# Mutating a minibinder against an Rrf2 family regulator

Target, a bacterial Rrf2 family transcriptional regulator: MLNGMVNQTTRYALQILGYLARSDASLVPHEQIAREIGIPANYLSKILNQLRKSGIVESRKGWGGGSRLLPDAAGRPLLDIVRVFEGDRPAGIPACIFGLPECGDANPCPLHDQWTIIRDSFQTLLCTTMVGDLKRRTVDASREDLGLGGPGSGS

Starting minibinder: SKKQKEKNKISLEIFSLVDKFVEVDDDDEEKELIKKLRVAVKKLAKLDPDSERAKITIKLFGEVEKDPVKVWELAYHLSKLYDELKREMEESQ

The predicted pose of the binder on its target:
């Protein structure tokens, strides 16, 4: 059994941000976002509100309202999004792969060094990928569940 | 049934508390919401200990007590349940 590297809320948030990034700064109605992502409407509202409080989207109520990326959000690293919904450590990237609380550089488990490389590589991905990078579409991608612009299919 | 309606009511109470929890910025309010959630989840556990819905709710709240950011996983679980509960309550009216 493999847990994902980020929780489902984070996956939805990244999918939402990708969709908004591709919508060219237009306000997108929340019903349209919910349909496109396949996310429950009340849950979408909670995620969008948190993204608004974090300075990543703006939302307008009423007729003709919706949400869009703030102009400076495109330069924010994905790590900022992950921290909003995961806190300091993503659930799928524990400090020790065996779950040993005393594991560390001073008292390493047998896999500590290799796990640290994996953790650091994932951290680097989150730090070097920007919200604006989610705008890019993979040419043949049909996988919505990754939210990071999953690989284009070879087709 | 009256017991099913009571189960649905407590589940909606839990949903409302979680909805407030994801909006809270204040540590003292967060602690009060955890106390209220604990009471509501204990009621659910007594009323409906064997259902998968209740087991998942109880387990996820246990994780929230250890780490409040886990409320987002609980909120996701409840968002799916909320649509089902609203349909059931509307059909019973």
């Amino acid at each position: 059994m493999l847990n994902g590297m980020v929780n489902q809320t984070t996956r939805y948030a990244l999918q939402i941000l990708g969709y908004l990034a591709r919508s060219d700064a237009s306000l997108v109605p929340h019903e349209q976002i919910a349909r496109e992502i396949g996310i429950p409407a009340n849950y979408l509202s909670k995620i969008l509100n948190q993204l608004r409080k974090s300075g990543i989207v703006e939302s307008r109520k009423g007729w003709g309202g919706g949400s869009r990326l703030l102009p400076d959000a495109a330069g924010r690293p994905l790590l900022d999004i992950v921290r909003v919904f995961e806190g300091d450590r993503p659930a799928g990237i524990p400090a020790c792969i065996f779950g040993l609380p005393e594991c560390g550089d001073a008292n390493p488990c047998p896999l500590h060094d290799q796990w640290t490389i994996i953790r650091d590589s994932f951290q680097t991905l989150l730090c070097t990928t920007m919200v604006g990078d989610l705008k890019r579409r993979t040419v043949d991608a049909s996988r919505e569940d990754l939210g990071l612009g999953g690989p284009g299919s070879g087709s | 049934s009256k017991k099913q309606k009571e189960k649905n009511k407590i589940s909606l109470e839990i949903f409302s508390l979680v909805d407030k929890f994801v909006e809270v910025d204040d540590d003292d309010e967060e602690k009060e919401l955890i106390k209220k959630l604990r009471v509501a989840v204990k009621k659910l556990a007594k009323l409906d200990p064997d259902s998968e819905r209740a087991k998942i709710t109880i387990k996820l709240f246990g994780e929230v007590e250890k780490d409040p950011v886990k409320v987002w996983e609980l909120a996701y679980h409840l968002s799916k349940l909320y649509d089902e509960l609203k349909r059931e309550m509307e059909e019973s009216q």

Every structure and effect below came from a computed prediction of the interface, not from measurement.

## 1. Trp72Tyr

Trp72Tyr greatly weakened predicted binding relative to the starting design. In the binder's fourth helix, Trp72 had packed against the target's Thr9, Lys46, Ile47, Gln50 and Phe85. With tyrosine, no reliable pose emerged. Its smaller, more polar ring may have covered this patch poorly.

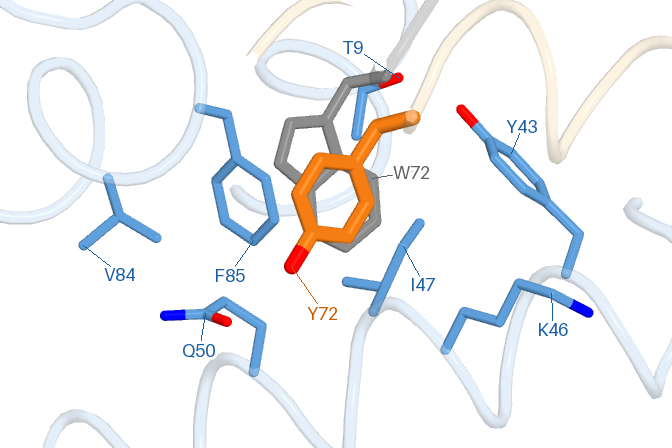
Trp72Tyr near target Thr9, Lys46, Ile47, Gln50 and Phe85, with the old side chain gray, the new one orange and target residues blue. In every panel, a dashed line is a polar contact in that particular model; the text counts only contacts that most of the models share.

## 2. Trp72Gly

According to the prediction, Trp72Gly bound far worse than the start, which remained the current lead. The mutant could not be placed with confidence. Glycine removes the whole side chain and favors helices poorly, and this design apparently could not absorb the loss.

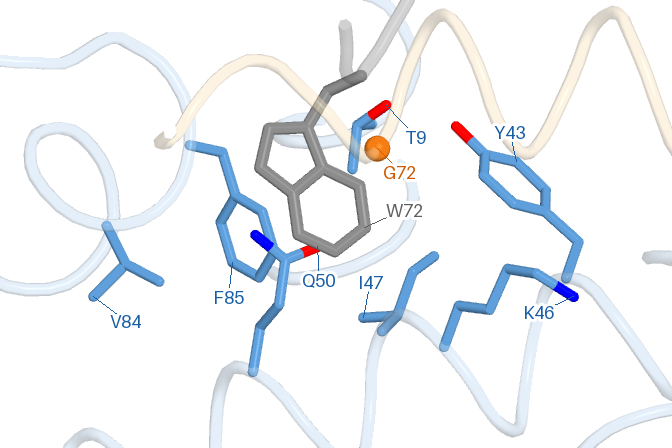
Trp72Gly beside target Thr9, Lys46, Ile47, Gln50 and Phe85.

## 3. Glu23Val

The computed effect of Glu23Val was detrimental. Glu23, in the binder's first helix, had hydrogen-bonded to target Asn49 and made a backbone hydrogen bond with target Lys53. Valine left the pose uncertain, perhaps because a branched, nonpolar side chain suited these polar neighbors poorly.

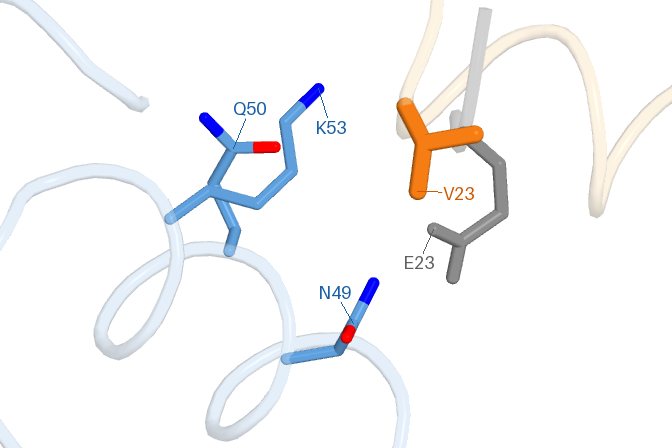
Glu23Val with target Asn49, Gln50 and Lys53.

## 4. Glu73Tyr/Tyr76His

Glu73Tyr/Tyr76His was a probable large impairment. In helix 4, Glu73 had hydrogen-bonded to target Asn7, while Tyr76 lay against target Gln8, Tyr12 and Tyr43. No dependable complex was predicted. Losing the carboxylate or shrinking the ring could each have been responsible.

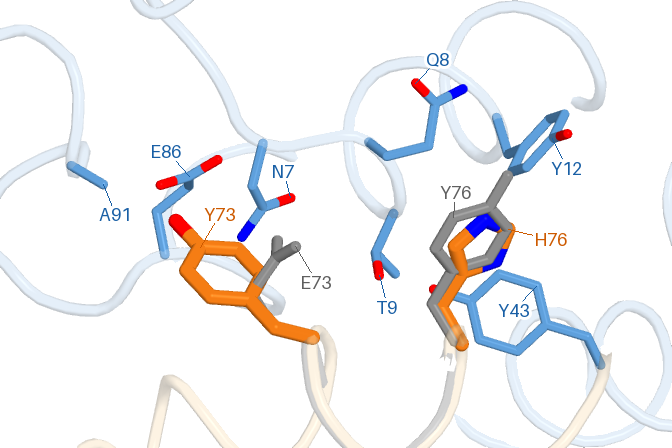
Glu73Tyr/Tyr76His laid onto the earlier pose, near target Asn7, Gln8, Tyr12 and Tyr43.

## 5. Trp72Gly/Tyr82Lys

Trp72Gly/Tyr82Lys sharply reduced predicted binding, and its placement was unresolved. The binder's Tyr82, further along helix 4, had only grazed target Asn42. Since Trp72Gly alone had done similar damage, little could be learned about the lysine.

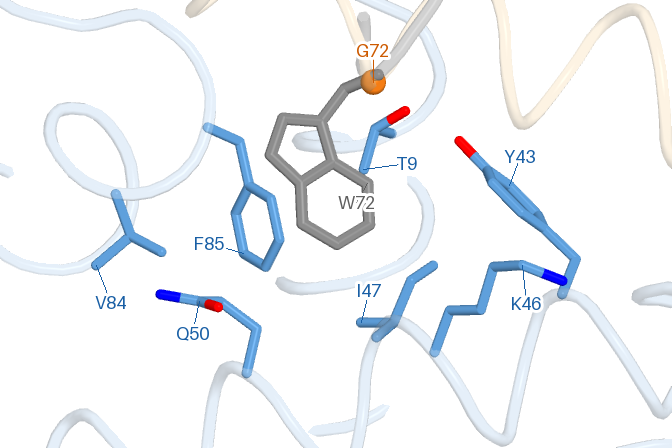
Trp72Gly laid onto the earlier pose, among target Thr9, Lys46, Ile47 and Phe85.

## 6. Asp19Glu

The Asp19Glu mutant was predicted to bind worse than the current lead. Asp19 in helix 1 had packed against target Lys46 and formed a salt bridge with it. Glutamate kept the charge but gave no trustworthy pose, suggesting that side-chain length mattered in this arrangement.

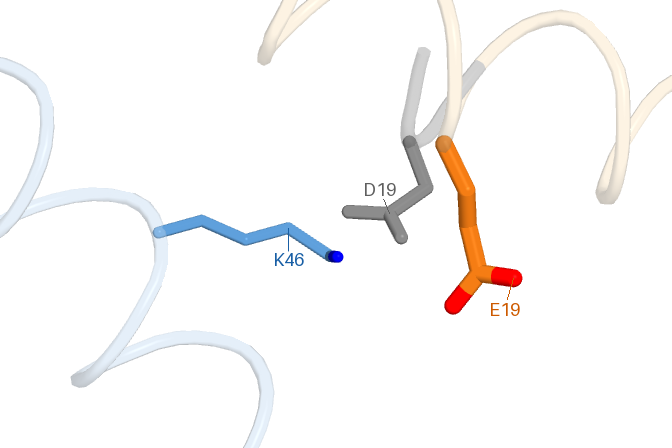
Asp19Glu beside target Lys46.

## 7. Val69Asp/Trp72Phe

The modelled effect of Val69Asp/Trp72Phe was strongly unfavorable, with no well-defined complex. The binder's Val69, in helix 4, had rested on target Glu86 and Gly87. Aspartate there might have been repelled by Glu86, and phenylalanine offered less surface than Trp72, but their effects could not be separated.

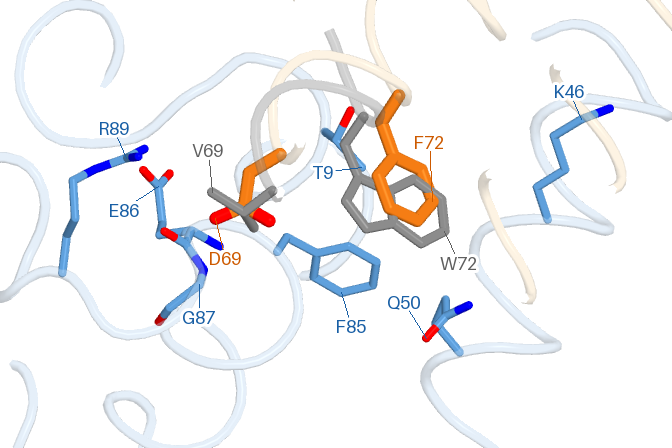
Val69Asp/Trp72Phe near target Thr9, Lys46, Phe85, Glu86 and Gly87.

## 8. Val69Tyr

Val69Tyr was a probable large improvement and became the current lead. Tyrosine kept valine's contacts with target Glu86 and Gly87 and also reached Phe85. Elsewhere, binder Val22 gained a backbone hydrogen bond with target Gln50, and binder Tyr76 and Lys80 packed on target Pro40. The broad ring plausibly seated helix 4 better, since glycine leaves backbone exposed for a flat side chain to lie on.

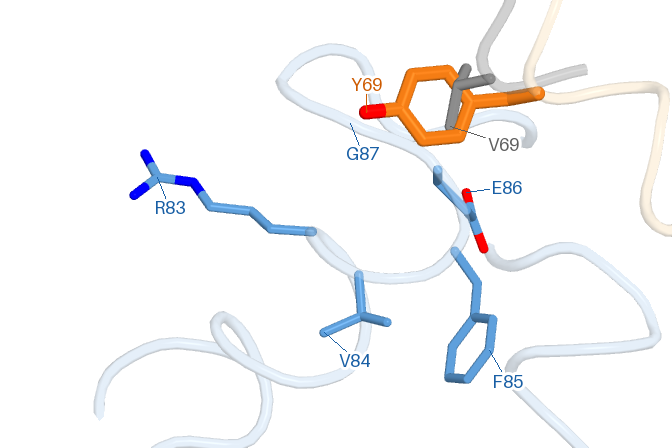
Val69Tyr alongside target Phe85, Glu86 and Gly87.

## 9. Phe15Leu/Asp19Arg

Phe15Leu/Asp19Arg, made on the Tyr69 design, hurt predicted binding badly. In helix 1, Phe15 had packed on target Asn42, and Asp19 had paired with target Lys46. The mutant had no convincing pose. Arginine would put like charges together, although the lost aromatic ring could also have contributed.

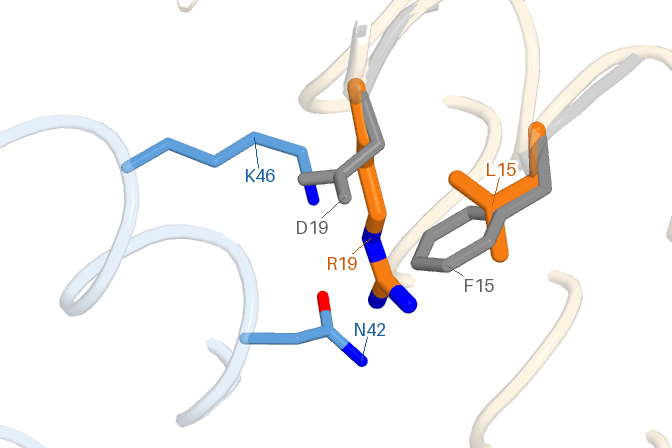
Phe15Leu/Asp19Arg laid onto the earlier pose, with target Asn42 and Lys46.

## 10. Glu23Asp/Pro68Glu

By the prediction, Glu23Asp/Pro68Glu bound better than the current lead, and replaced it. Glu23 had bonded to target Asn49 and Lys53, whereas the shorter aspartate only brushed Asn49 and Lys61. Position 68, in helix 4, made no lasting target contact before or after.

The pose shifted. Binder Phe15 left target Asn42, and Asp19 lost its salt bridge to Lys46. Instead, binder Val18 packed on Asn42, and Phe21 met Lys46 through packing and a backbone hydrogen bond. The mutated residues' own contacts did not explain the gain.

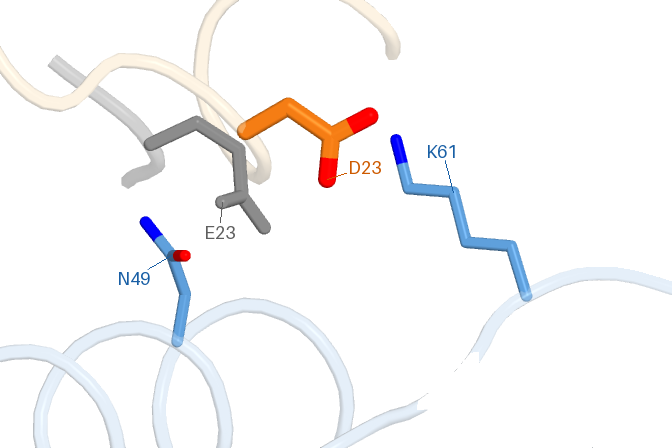
Glu23Asp near target Asn49 and Lys61, with the old binder laid onto the new pose.

## 11. Asp23Glu

The computed effect of Asp23Glu was neutral, so Asp23 stayed. The restored glutamate formed a salt bridge with target Lys61, to no evident benefit, perhaps because exposed ion pairs compete with water. As either acid served, the preceding gain probably came from Pro68Glu, possibly through a change in the binder's own helix.

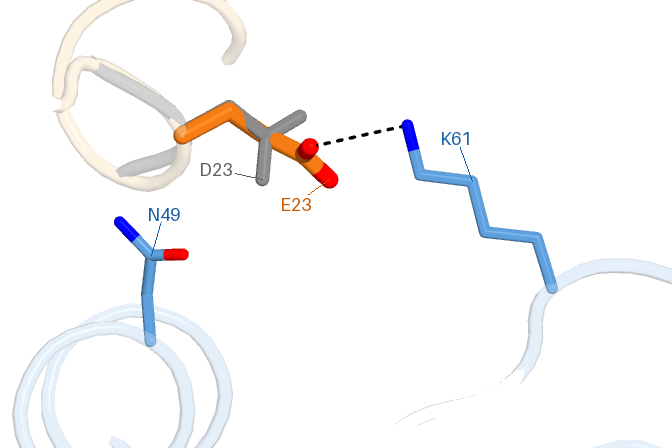
Asp23Glu with target Asn49 and Lys61.

## 12. Lys9Ala/Trp72Gly

Lys9Ala/Trp72Gly was a probable wash and was not kept. Binder position 9, in helix 1, had no persistent target contact either way. Gly72 gave up the tryptophan's packing and merely skimmed target Thr9 and Tyr43. Meanwhile, binder Asp27 gained a salt bridge with target Lys53, and binder Ala75 packed on Lys46.

Trp72Gly had been very costly in the starting design. The new contacts, together with Tyr69 and Glu68, may have compensated here, though a role for Lys9Ala could not be excluded.

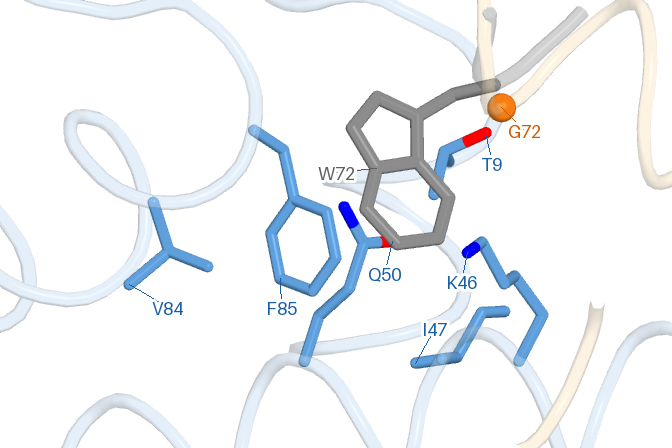
Trp72Gly near target Thr9, Lys46, Ile47, Gln50 and Phe85.

## 13. Tyr69Asp/Tyr76Phe

Tyr69Asp/Tyr76Phe weakened predicted binding greatly. Asp69 lost the tyrosine's packing on target Phe85 and Gly87 and scarcely reached Glu86. Phe76 retained target Pro40 and Tyr43 and added Ile39. The pose moved, with the binder's Val18 and Phe21 contacts giving way to the earlier Phe15 and Asp19 ones. Position 69 seemed the likelier cause, given the lost ring and adjacent negative charges, but neither mutation was tested alone.

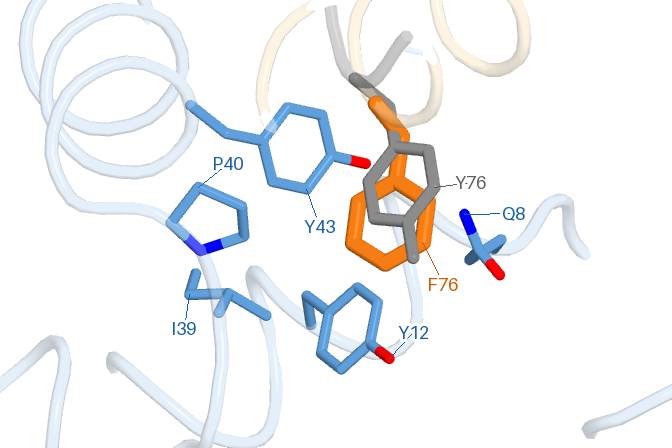
Tyr76Phe with target Ile39, Pro40 and Tyr43.

## 14. Ser79Phe

The Ser79Phe mutant was expected to bind worse than the current lead. Ser79 in helix 4 had fitted against target Pro40, Asn42 and Tyr43, hydrogen-bonding to the Tyr43 backbone. Phenylalanine kept the packing and reached Lys46, but could not make that bond.

Binder Asp23 and Ala75 gained contacts, while Val18, Val22 and Val24 lost theirs with target Asn42, Lys46 and Asn49, respectively. The bulky ring may have nudged helix 1 aside.

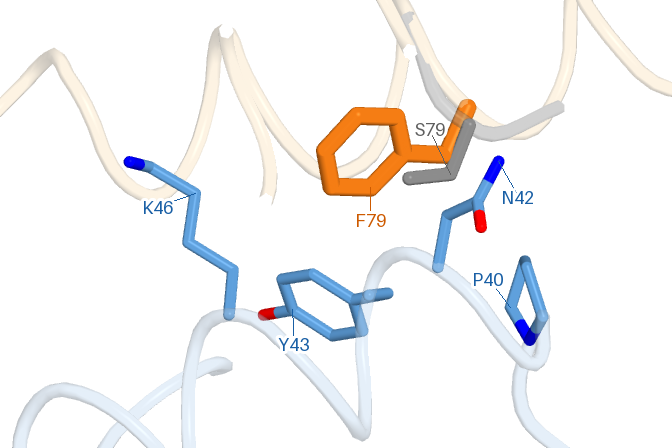
Ser79Phe among target Pro40, Asn42, Tyr43 and Lys46.

## 15. Phe21Trp

The predicted effect of Phe21Trp was severely detrimental. Phe21 in helix 1 had packed and made a backbone hydrogen bond with target Lys46, but tryptophan held no consistent target contact. Binder Val18 and Val22 came off target Asn42, and Val22 also left Ser45, while the older Phe15 and Asp19 contacts returned. The larger ring apparently did not fit the shifted arrangement.

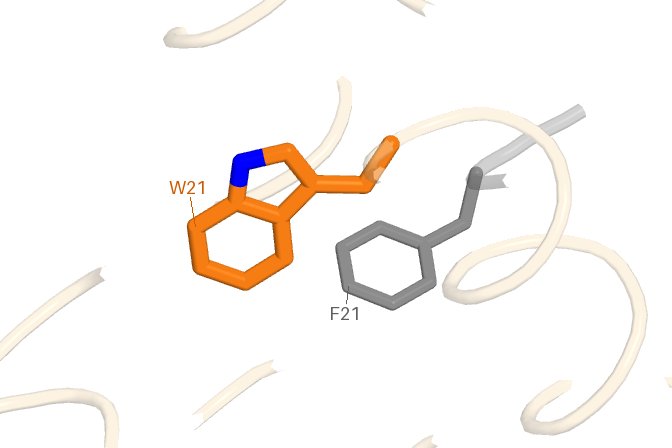
Phe21Trp with the old binder laid onto the new pose, and no target residue close enough to draw.

## What the predictions favored

The best design was mutant 10, carrying Glu23Asp/Pro68Glu/Val69Tyr. It had a confidently modelled interface and was predicted to bind far better than the start.

Final sequence: SKKQKEKNKISLEIFSLVDKFVDVDDDDEEKELIKKLRVAVKKLAKLDPDSERAKITIKLFGEVEKDEYKVWELAYHLSKLYDELKREMEESQ

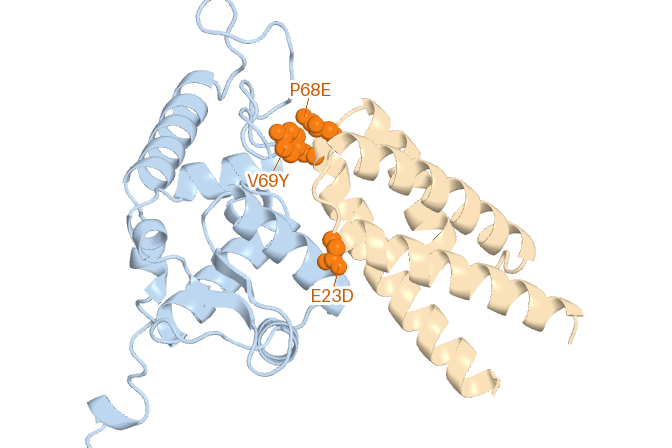
The final complex, with the target pale blue, the binder pale orange and side chains differing from the start as orange spheres.

On binder helix 4, the predictions favored a broad aromatic at 69, lying across target Phe85, Glu86 and Gly87. Trp72 covered the patch around target Ile47 and Phe85; it was important initially, though dispensable in one later mutant. A ring at 76 and a small hydrogen-bonding residue at 79 suited target Pro40 and Tyr43. Glutamate appeared preferable to proline at 68, despite making no steady contact.

On helix 1, nonpolar Val18, Phe21 and Val22 covered the target's Asn42, Ser45 and Lys46, and either acid served at 23. The binder's Asp25 and Glu30 formed salt bridges with target Arg52 and Lys46, respectively, although neither was varied.

The predictions argued against extra bulk at 21 or 79 and, in the earlier pose, against valine at 23 or replacing Asp19. Aspartate at 69 also looked unfavorable, though it appeared only in double mutants. An added contact did not by itself improve predicted binding, and the better designs kept both helices seated on the target.